# Design review: a minibinder for flagellar protein FlgN

The target is flagellar protein FlgN from Pirellulaceae.

Target sequence: MPFTPIDDASEASTVDWESSTAEVLQELTSVQDELIEVLGTKRSQMVARDIPGMEATQARELELIRRLEQLRDARRDLLASAQKHGMPSDSIESLAAMADGAEGENLREIATSAKRRMRTIQNETLVNFVLAQRSVLHLSQILQIIATGGKLQPTYEQGDSAQPNAQVGGTLVDHEA

Starting binder sequence: NVIDIIMSRLPEVKRLAENRIENSPSKVLAQLAYLQYLTPKSSKKISILLEQIVLGADLEDDD

The two are predicted to dock like this:
């Protein structure tokens, strides 16, 4: 991707820091925005059972993961270079604090927004995870019916399916709080 | 739990998904289940990477 290693030069220590930090934060913003879009598209495709769409969305998601891996590496390299030159190296935010005035404020705003976008992505991921688990459960029941030639009884209603058939299944009464 | 059920059925689901040449309801369902199994793995990797990048967390990848 467009990230290049920072060359070691005293001239680079003032301009390259702000520029390199901004590049990392800008790419992070772009990847996070695309992730939010992908997660919404994936949810819609799961509901619609759009198989070709889900395959395309999976490929797009894998590409975004690759971009995140490159960002992780670029962040690590930037902070290692900062440490070598005696600059703050605890975080991207500590590097951003070296920039004075409006640019430093702008970089901190972008970093704060990245935390907000991260929380959004984590929430959307959880929703998609729950949806996927429920879908997998239902599809597993259908696959069992296919594998047995239609001899399974699907779970139609919860609760009192412990009718007099005397089938062994342990405790059948649950949930009713 | 649901994950354990899927893992125990994974060879059968994968075999059904590999029969792509014919369009049948069972192949569509197997492909759907296979793709939805992959969603939790991608979600975990994305979450770990974002925490490493945004928060500087010392989390190891699960690969």
């Amino acid at each position: 991707m467009p990230f290049t290693p920072i060359d070691d030069a005293s001239e680079a220590s003032t301009v390259d820091w702000e520029s390199s930090t901004a590049e990392v934060l800008q790419e992070l913003t772009s990847v996070q925005d695309e992730l939010i879009e992908v997660l919404g598209t994936k949810r819609s495709q799961m509901v619609a059972r759009d198989i070709p769409g889900m395959e395309a969305t999976q490929a797009r998601e894998l590409e975004l993961i690759r971009r995140l891996e490159q960002l992780r590496d670029a962040r690590r390299d930037l902070l290692a270079s900062a440490q070598k030159h005696g600059m703050p190296s605890d975080s991207i935010e500590s590097l951003a604090a070296m920039a004075d005035g409006a640019e430093g404020e702008n970089l901190r705003e972008i970093a704060t927004s990245a935390k907000r976008r991260m929380r959004t992505i984590q929430n959307e991921t959880l929703v998609n995870f729950v949806l996927a688990q429920r879908s997998v459960l239902h599809l597993s029941q259908i696959l069992q019916i296919i594998a047995t030639g239609g001899k399974l009884q699907p779970t139609y209603e919860q609760g009192d399916s412990a009718q007099p058939n005397a089938q062994v299944g342990g405790t059948l009464v649950d949930h009713e709080a | 739990n649901v994950i354990d059920i899927i893992m125990s059925r994974l060879p059968e689901v994968k075999r059904l998904a590999e029969n792509r040449i014919e369009n049948s309801p069972s192949k569509v369902l197997a492909q759907l289940a296979y793709l939805q199994y992959l969603t939790p793995k991608s979600s975990k990797k994305i979450s770990i990477l974002l925490e490493q990048i945004v928060l500087g967390a010392d989390l190891e990848d699960d690969d």

Nothing here has been assayed; all structures and effects on binding are model predictions.

## L29K

L29K is predicted to leave the complex about as stable as before. The binder's L29 rests against target L139, I142 and L143. Lysine loses only L143, perhaps because its aliphatic stem partly substitutes for leucine. The starting design remains the running best.

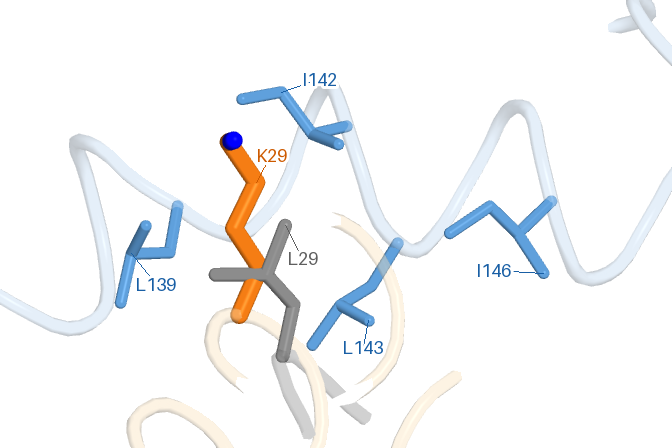
L29K near target L139, I142 and L143, with the old side chain gray, the new one orange and target residues blue. These views use one predicted model apiece and draw its polar contacts as dashes; the discussion ignores those that don't recur across predictions.

## I46L

Versus the running best, the I46L variant is predicted to be an equally good binder. Leucine keeps target L35, E61 and I65 but loses L68, suggesting some tolerance for a different hydrophobic shape. The binder keeps I46.

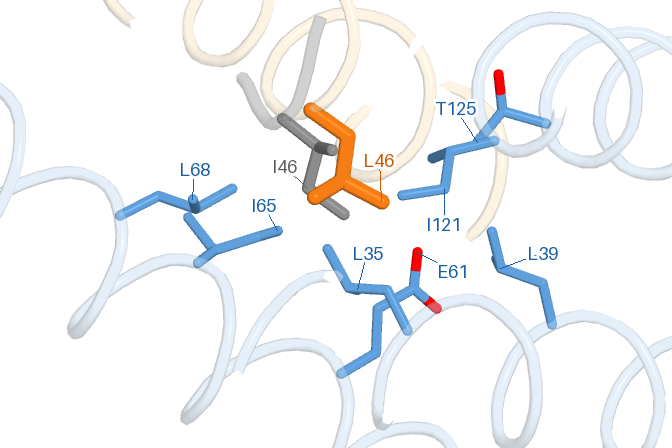
I46L among target L35, E61, I65 and L68.

## S42D

In this model, S42D appears to leave binding no better or worse. Serine touches target E61; aspartate also reaches I65 and hydrogen-bonds to Q58. Repulsion from E61 may cancel those gains, and the mutation is dropped.

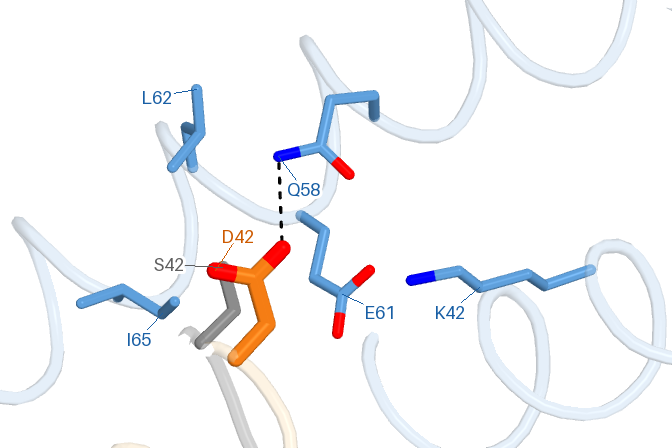
S42D beside target Q58, E61 and I65.

## R9K + L49A

Following R9K + L49A, the binder is expected to bind about as strongly as before. Neither residue at position 9 steadily touches the target. A49 keeps target L68 but loses E69 and R72, and binder K45 loses its salt bridge to E69. These contacts seem dispensable here. Neither mutation is kept.

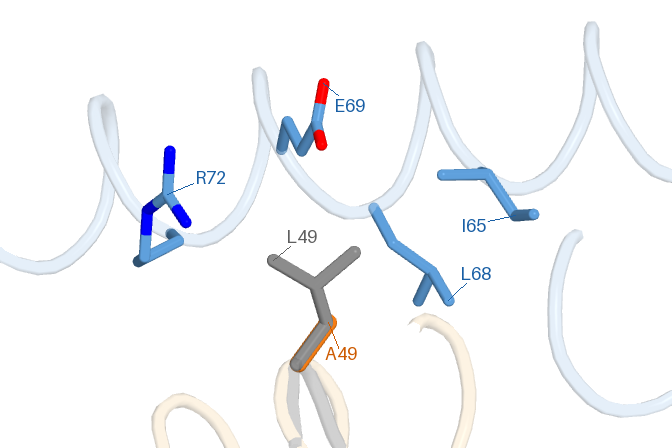
L49A facing target L68, E69 and R72.

## L29F + L32K

As a variant of the running best, L29F + L32K is modelled as an equally effective binder. The pose shifts, with F29 only grazing target L143. Binder residue 32 trades target I51 and M54 for V136 and a hydrogen bond to S140, possibly an even exchange. The pair is set aside.

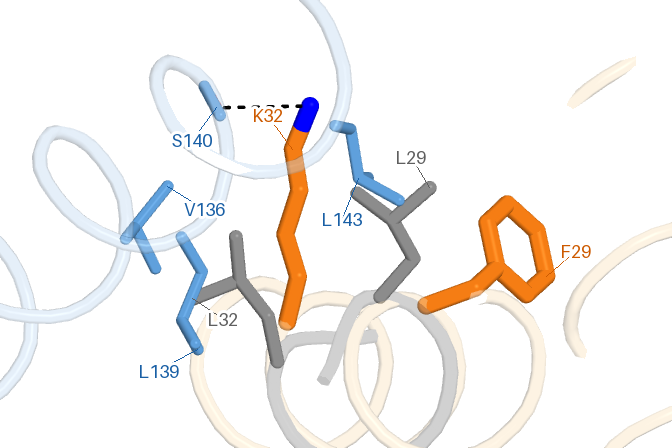
L29F + L32K near target V136, L139, S140 and L143, with the old binder overlaid on the new pose.

## E51D + V54F

E51D + V54F leaves the computed stability of the complex essentially unchanged. D51 preserves the hydrogen bond to target Q122, while F54 adds target L28 and A114 to valine's K115 and M118. The extra packing brings the pair no evident benefit, and it is not adopted.

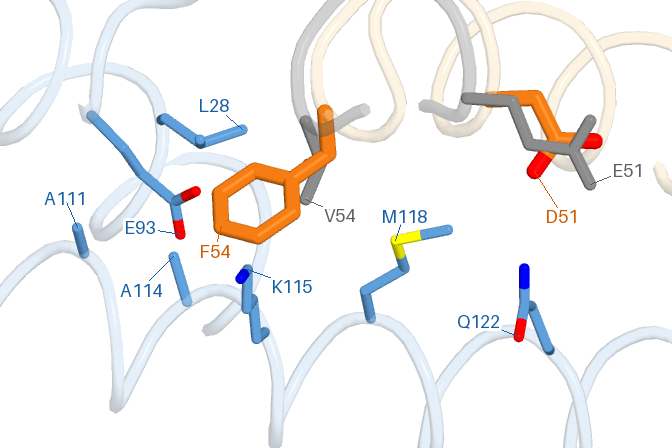
E51D + V54F with target L28, A114, K115, M118 and Q122.

## R15E + L29D

The R15E + L29D variant is predicted to match the running best. Binder position 15 has no stable contact either way, and D29 gives up target L139, I142 and L143 as the pose shifts. New contacts, including binder I6 against target F129, may compensate. The running best stands.

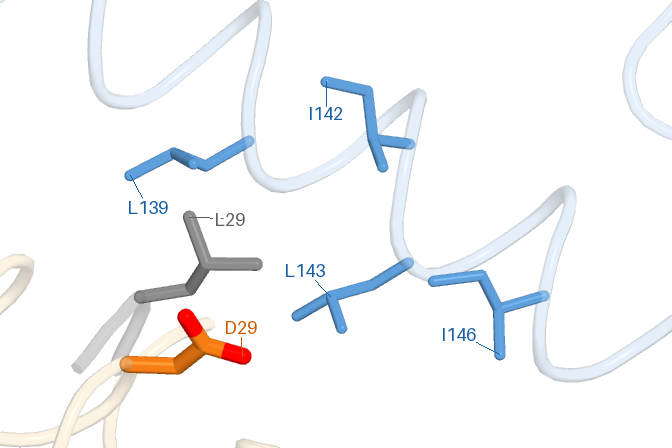
L29D near target L139, I142 and L143.

## V54A

In this model, V54A appears neither to help nor to hurt binding. Alanine loses target K115 and M118 and only brushes R75, while binder E51 loses its hydrogen bond to target Q122. Bulk at position 54 thus seems optional, though valine stays.

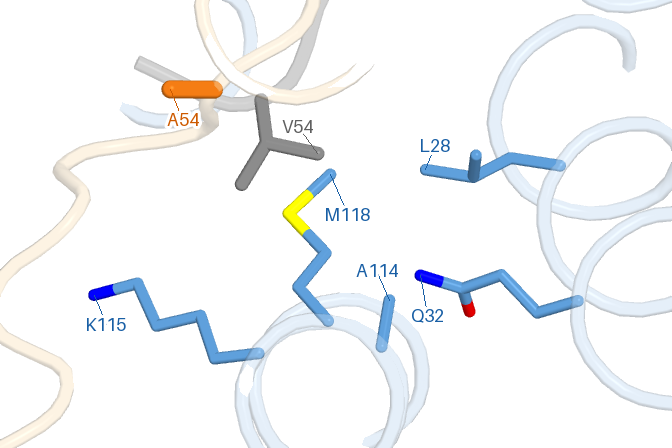
V54A beside target K115 and M118.

## L49V + I53Y

Following L49V + I53Y, the binder is predicted to bind more weakly. V49 loses target R72, and Y53 exchanges target L68 for packing against R75 and M118. The pose shifts, taking binder V54 and L55 off target M118. Tyrosine may fit isoleucine's site poorly, but neither mutation is tested alone. Both are dropped.

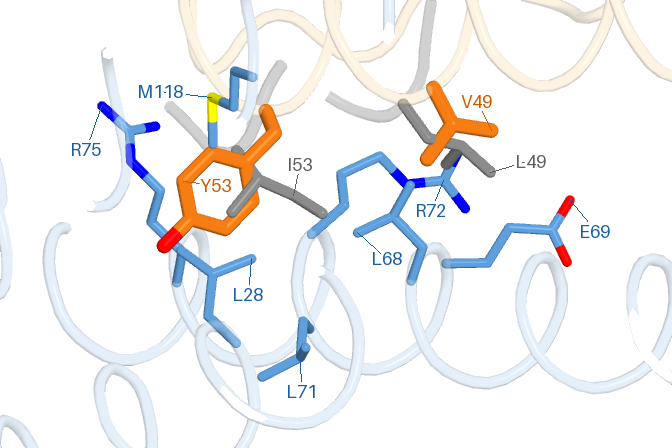
L49V + I53Y among target L28, L68, L71, R72 and R75.

## V28I + L49F

V28I + L49F is computed to bind as effectively as the running best. I28 just grazes target I51, where valine had no steady contact. F49 adds target I65 to leucine's partners, perhaps offset by the loss of binder K45's salt bridge. Neither is carried forward.

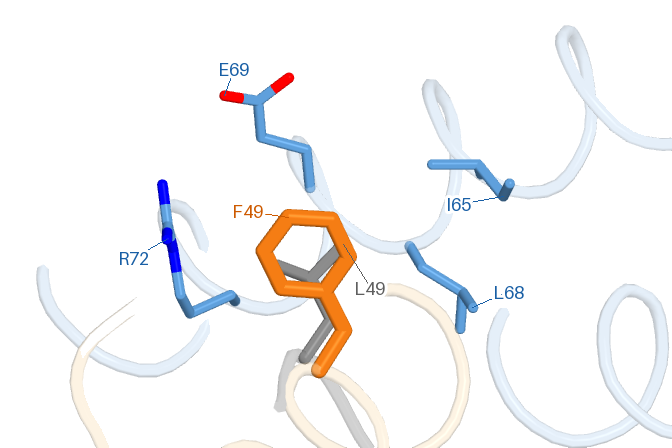
L49F against target I65, L68, E69 and R72.

## L29F + L35Q + Y37S + I53Y

L29F + L35Q + Y37S + I53Y is predicted to destabilize the complex severely. The binder cannot be placed reliably, so no new contacts explain the result. The mutations replace L29, L35 and I53, which pack at separate sites along the target. I53Y recurs from the previous weaker design, making it a suspect without isolating it. The set is rejected.

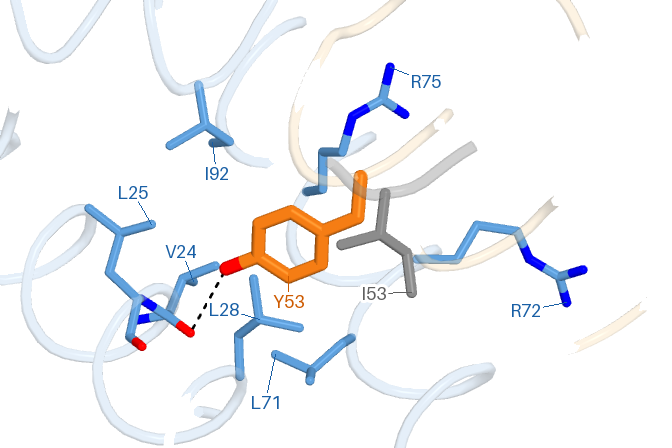
I53Y with target L28, L71, R72 and R75.

## I6M + S43D

Versus the running best, I6M + S43D is expected to bind equally well. M6 reaches target V136 and S140, where isoleucine had no lasting contact. D43 keeps target T125 and forms a salt bridge with K42, but nearby E61 may repel it. The pair is not kept.

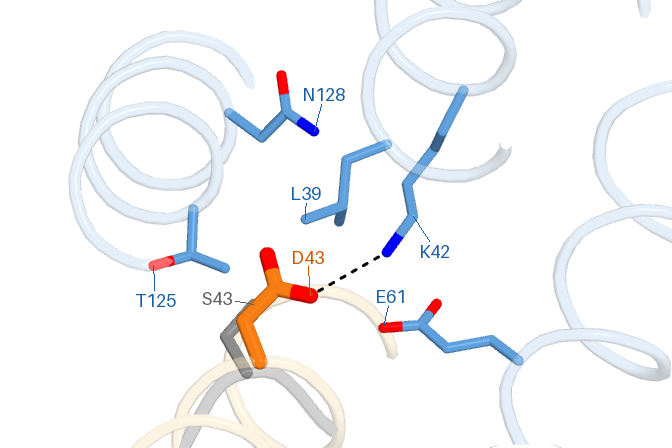
S43D near target K42, E61 and T125.

## T39E

In this model, T39E appears to make no real difference to binding. A glancing contact with target K42 becomes a salt bridge, again close to the like charge of target E61. The pose shifts, and lost packing against target I51, M54 and F129 may offset the gains. The binder keeps T39.

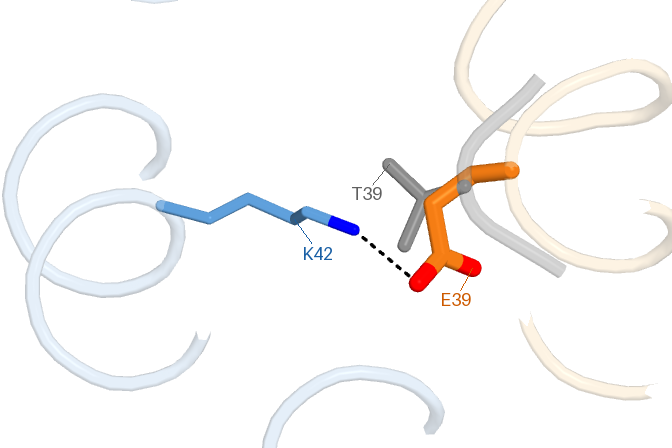
T39E beside target K42.

## R20I + Q36F

Following R20I + Q36F, the binder is predicted to bind more strongly. Binder Q36 touches target M46 and A132; phenylalanine keeps both and adds R49, M54, S135, V136 and L139. I20 meets target I146, where arginine had no steady partner. Both plausibly cover nonpolar surface, and their contributions cannot be separated. This design becomes the running best.

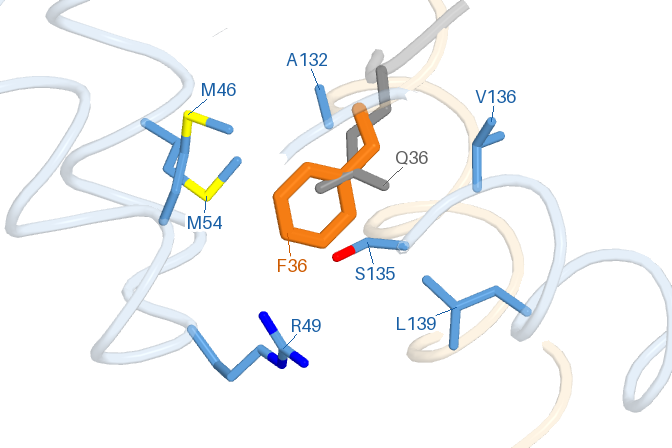
Q36F among target M46, R49, M54, A132, V136 and L139.

## L29N

As a variant of the new running best, L29N is modelled as a far stronger binder. Leucine here touches only target L143, and asparagine touches L139 instead, which hardly explains the gain. The pose also shifts, bringing V2 and I5 of the binder's first helix onto target L126.

The benefit may come from that repositioning. Polarity alone is an unlikely explanation, since designs with lysine or aspartate here were neutral, albeit before R20I + Q36F. L29N is carried forward.

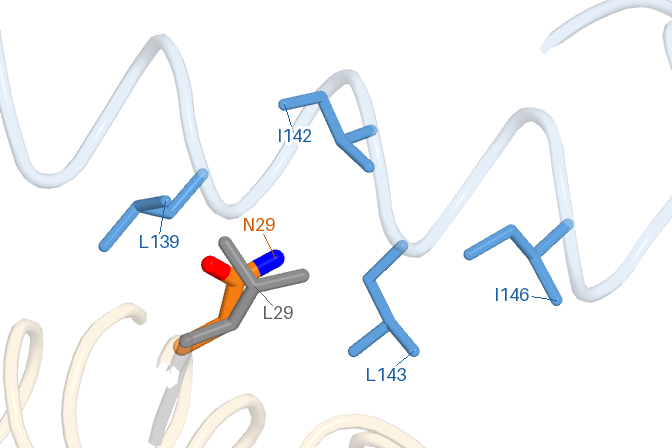
L29N near target L139, I142, L143 and I146.

## I6F + V28M + P40A + L55W

I6F + V28M + P40A + L55W is predicted to stabilize the complex. F6 extends isoleucine's contact with target F129 to T125 and L126, and W55 adds target K115 to M118. M28, like valine, only skims target I51, while A40 keeps target F129 but loses A132.

The aromatics may cover more surface, and removing proline may ease the binder's second helix, but no mutation can be credited individually. All four enter the running best.

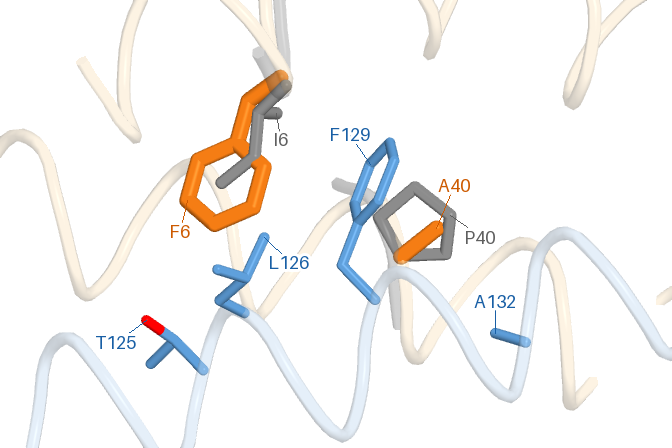
I6F and P40A with target T125, L126, F129 and A132.

## E51Q

The E51Q variant is predicted to bind about as well as the running best. Glutamine stays against target M118, but both it and binder S47 lose their hydrogen bonds to target Q122, suggesting that these contribute little. E51 is retained.

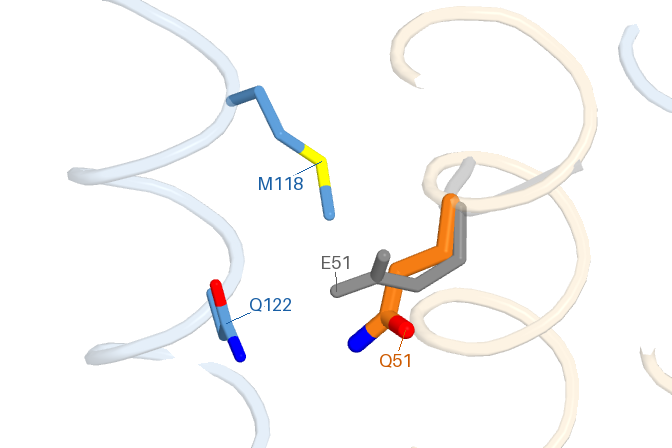
E51Q beside target M118 and Q122.

## I20M + F36W + S43T + L50I

In this model, I20M + F36W + S43T + L50I appears to leave binding no better or worse. W36 and T43 keep their predecessors' partners, M20 swaps target S140 for L143, and I50 adds target L35. Similar chemistry seems to preserve a similar interface, and the set is not adopted.

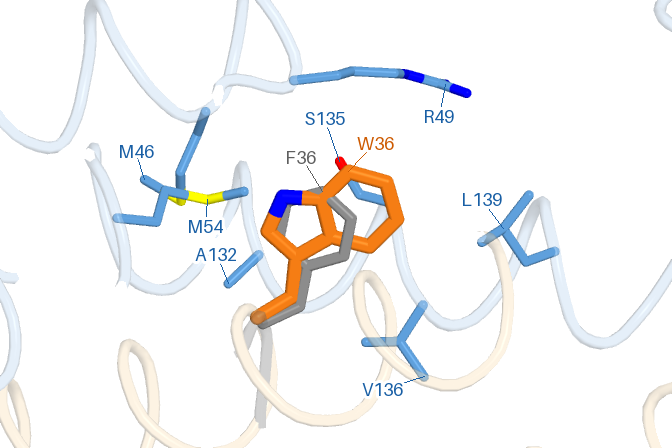
F36W among target M46, R49, A132, V136 and L139.

## The final design and what FlgN wants

The best design overall carries I6F + R20I + V28M + L29N + Q36F + P40A + L55W. It is predicted to bind far better than the start, with a confidently modelled interface.

Final sequence: NVIDIFMSRLPEVKRLAENIIENSPSKMNAQLAYLFYLTAKSSKKISILLEQIVWGADLEDDD

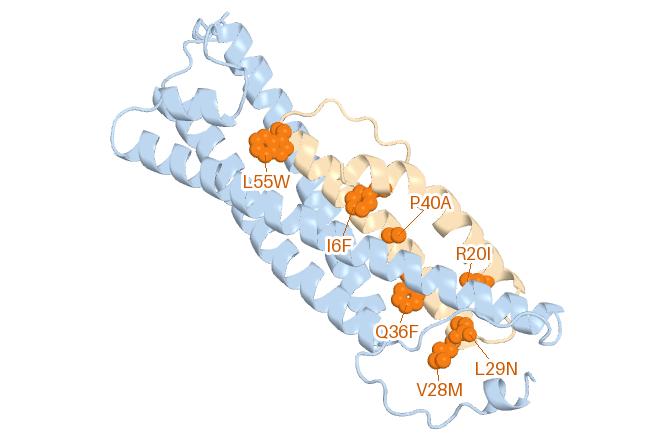
The final complex, with the target pale blue, the binder pale orange and side chains that differ from the start as orange spheres.

The predictions favor a long, mostly hydrophobic face built from both binder helices. On the first, F6 lies against target L126 and F129, with nonpolar L10, V13, L16 and I20 continuing toward target L139. On the second, they favor an aromatic at 36, phenylalanine or tryptophan, between target M46 and V136. Asparagine at 29 gives the only gain traced to a single mutation, tested with I20 and F36 present.

Farther along, the binder's aliphatic I46, L50 and I53 cover a patch including target L28, L35, L68, L71 and M118, with W55 alongside. Binder positions 49 and 54 accept both small and large nonpolar side chains.

The predictions give no reward for acids at binder positions 39, 42 or 43, all close to target E61. They also counsel keeping I53, since both designs with weaker predicted binding carry tyrosine there, though always with other mutations.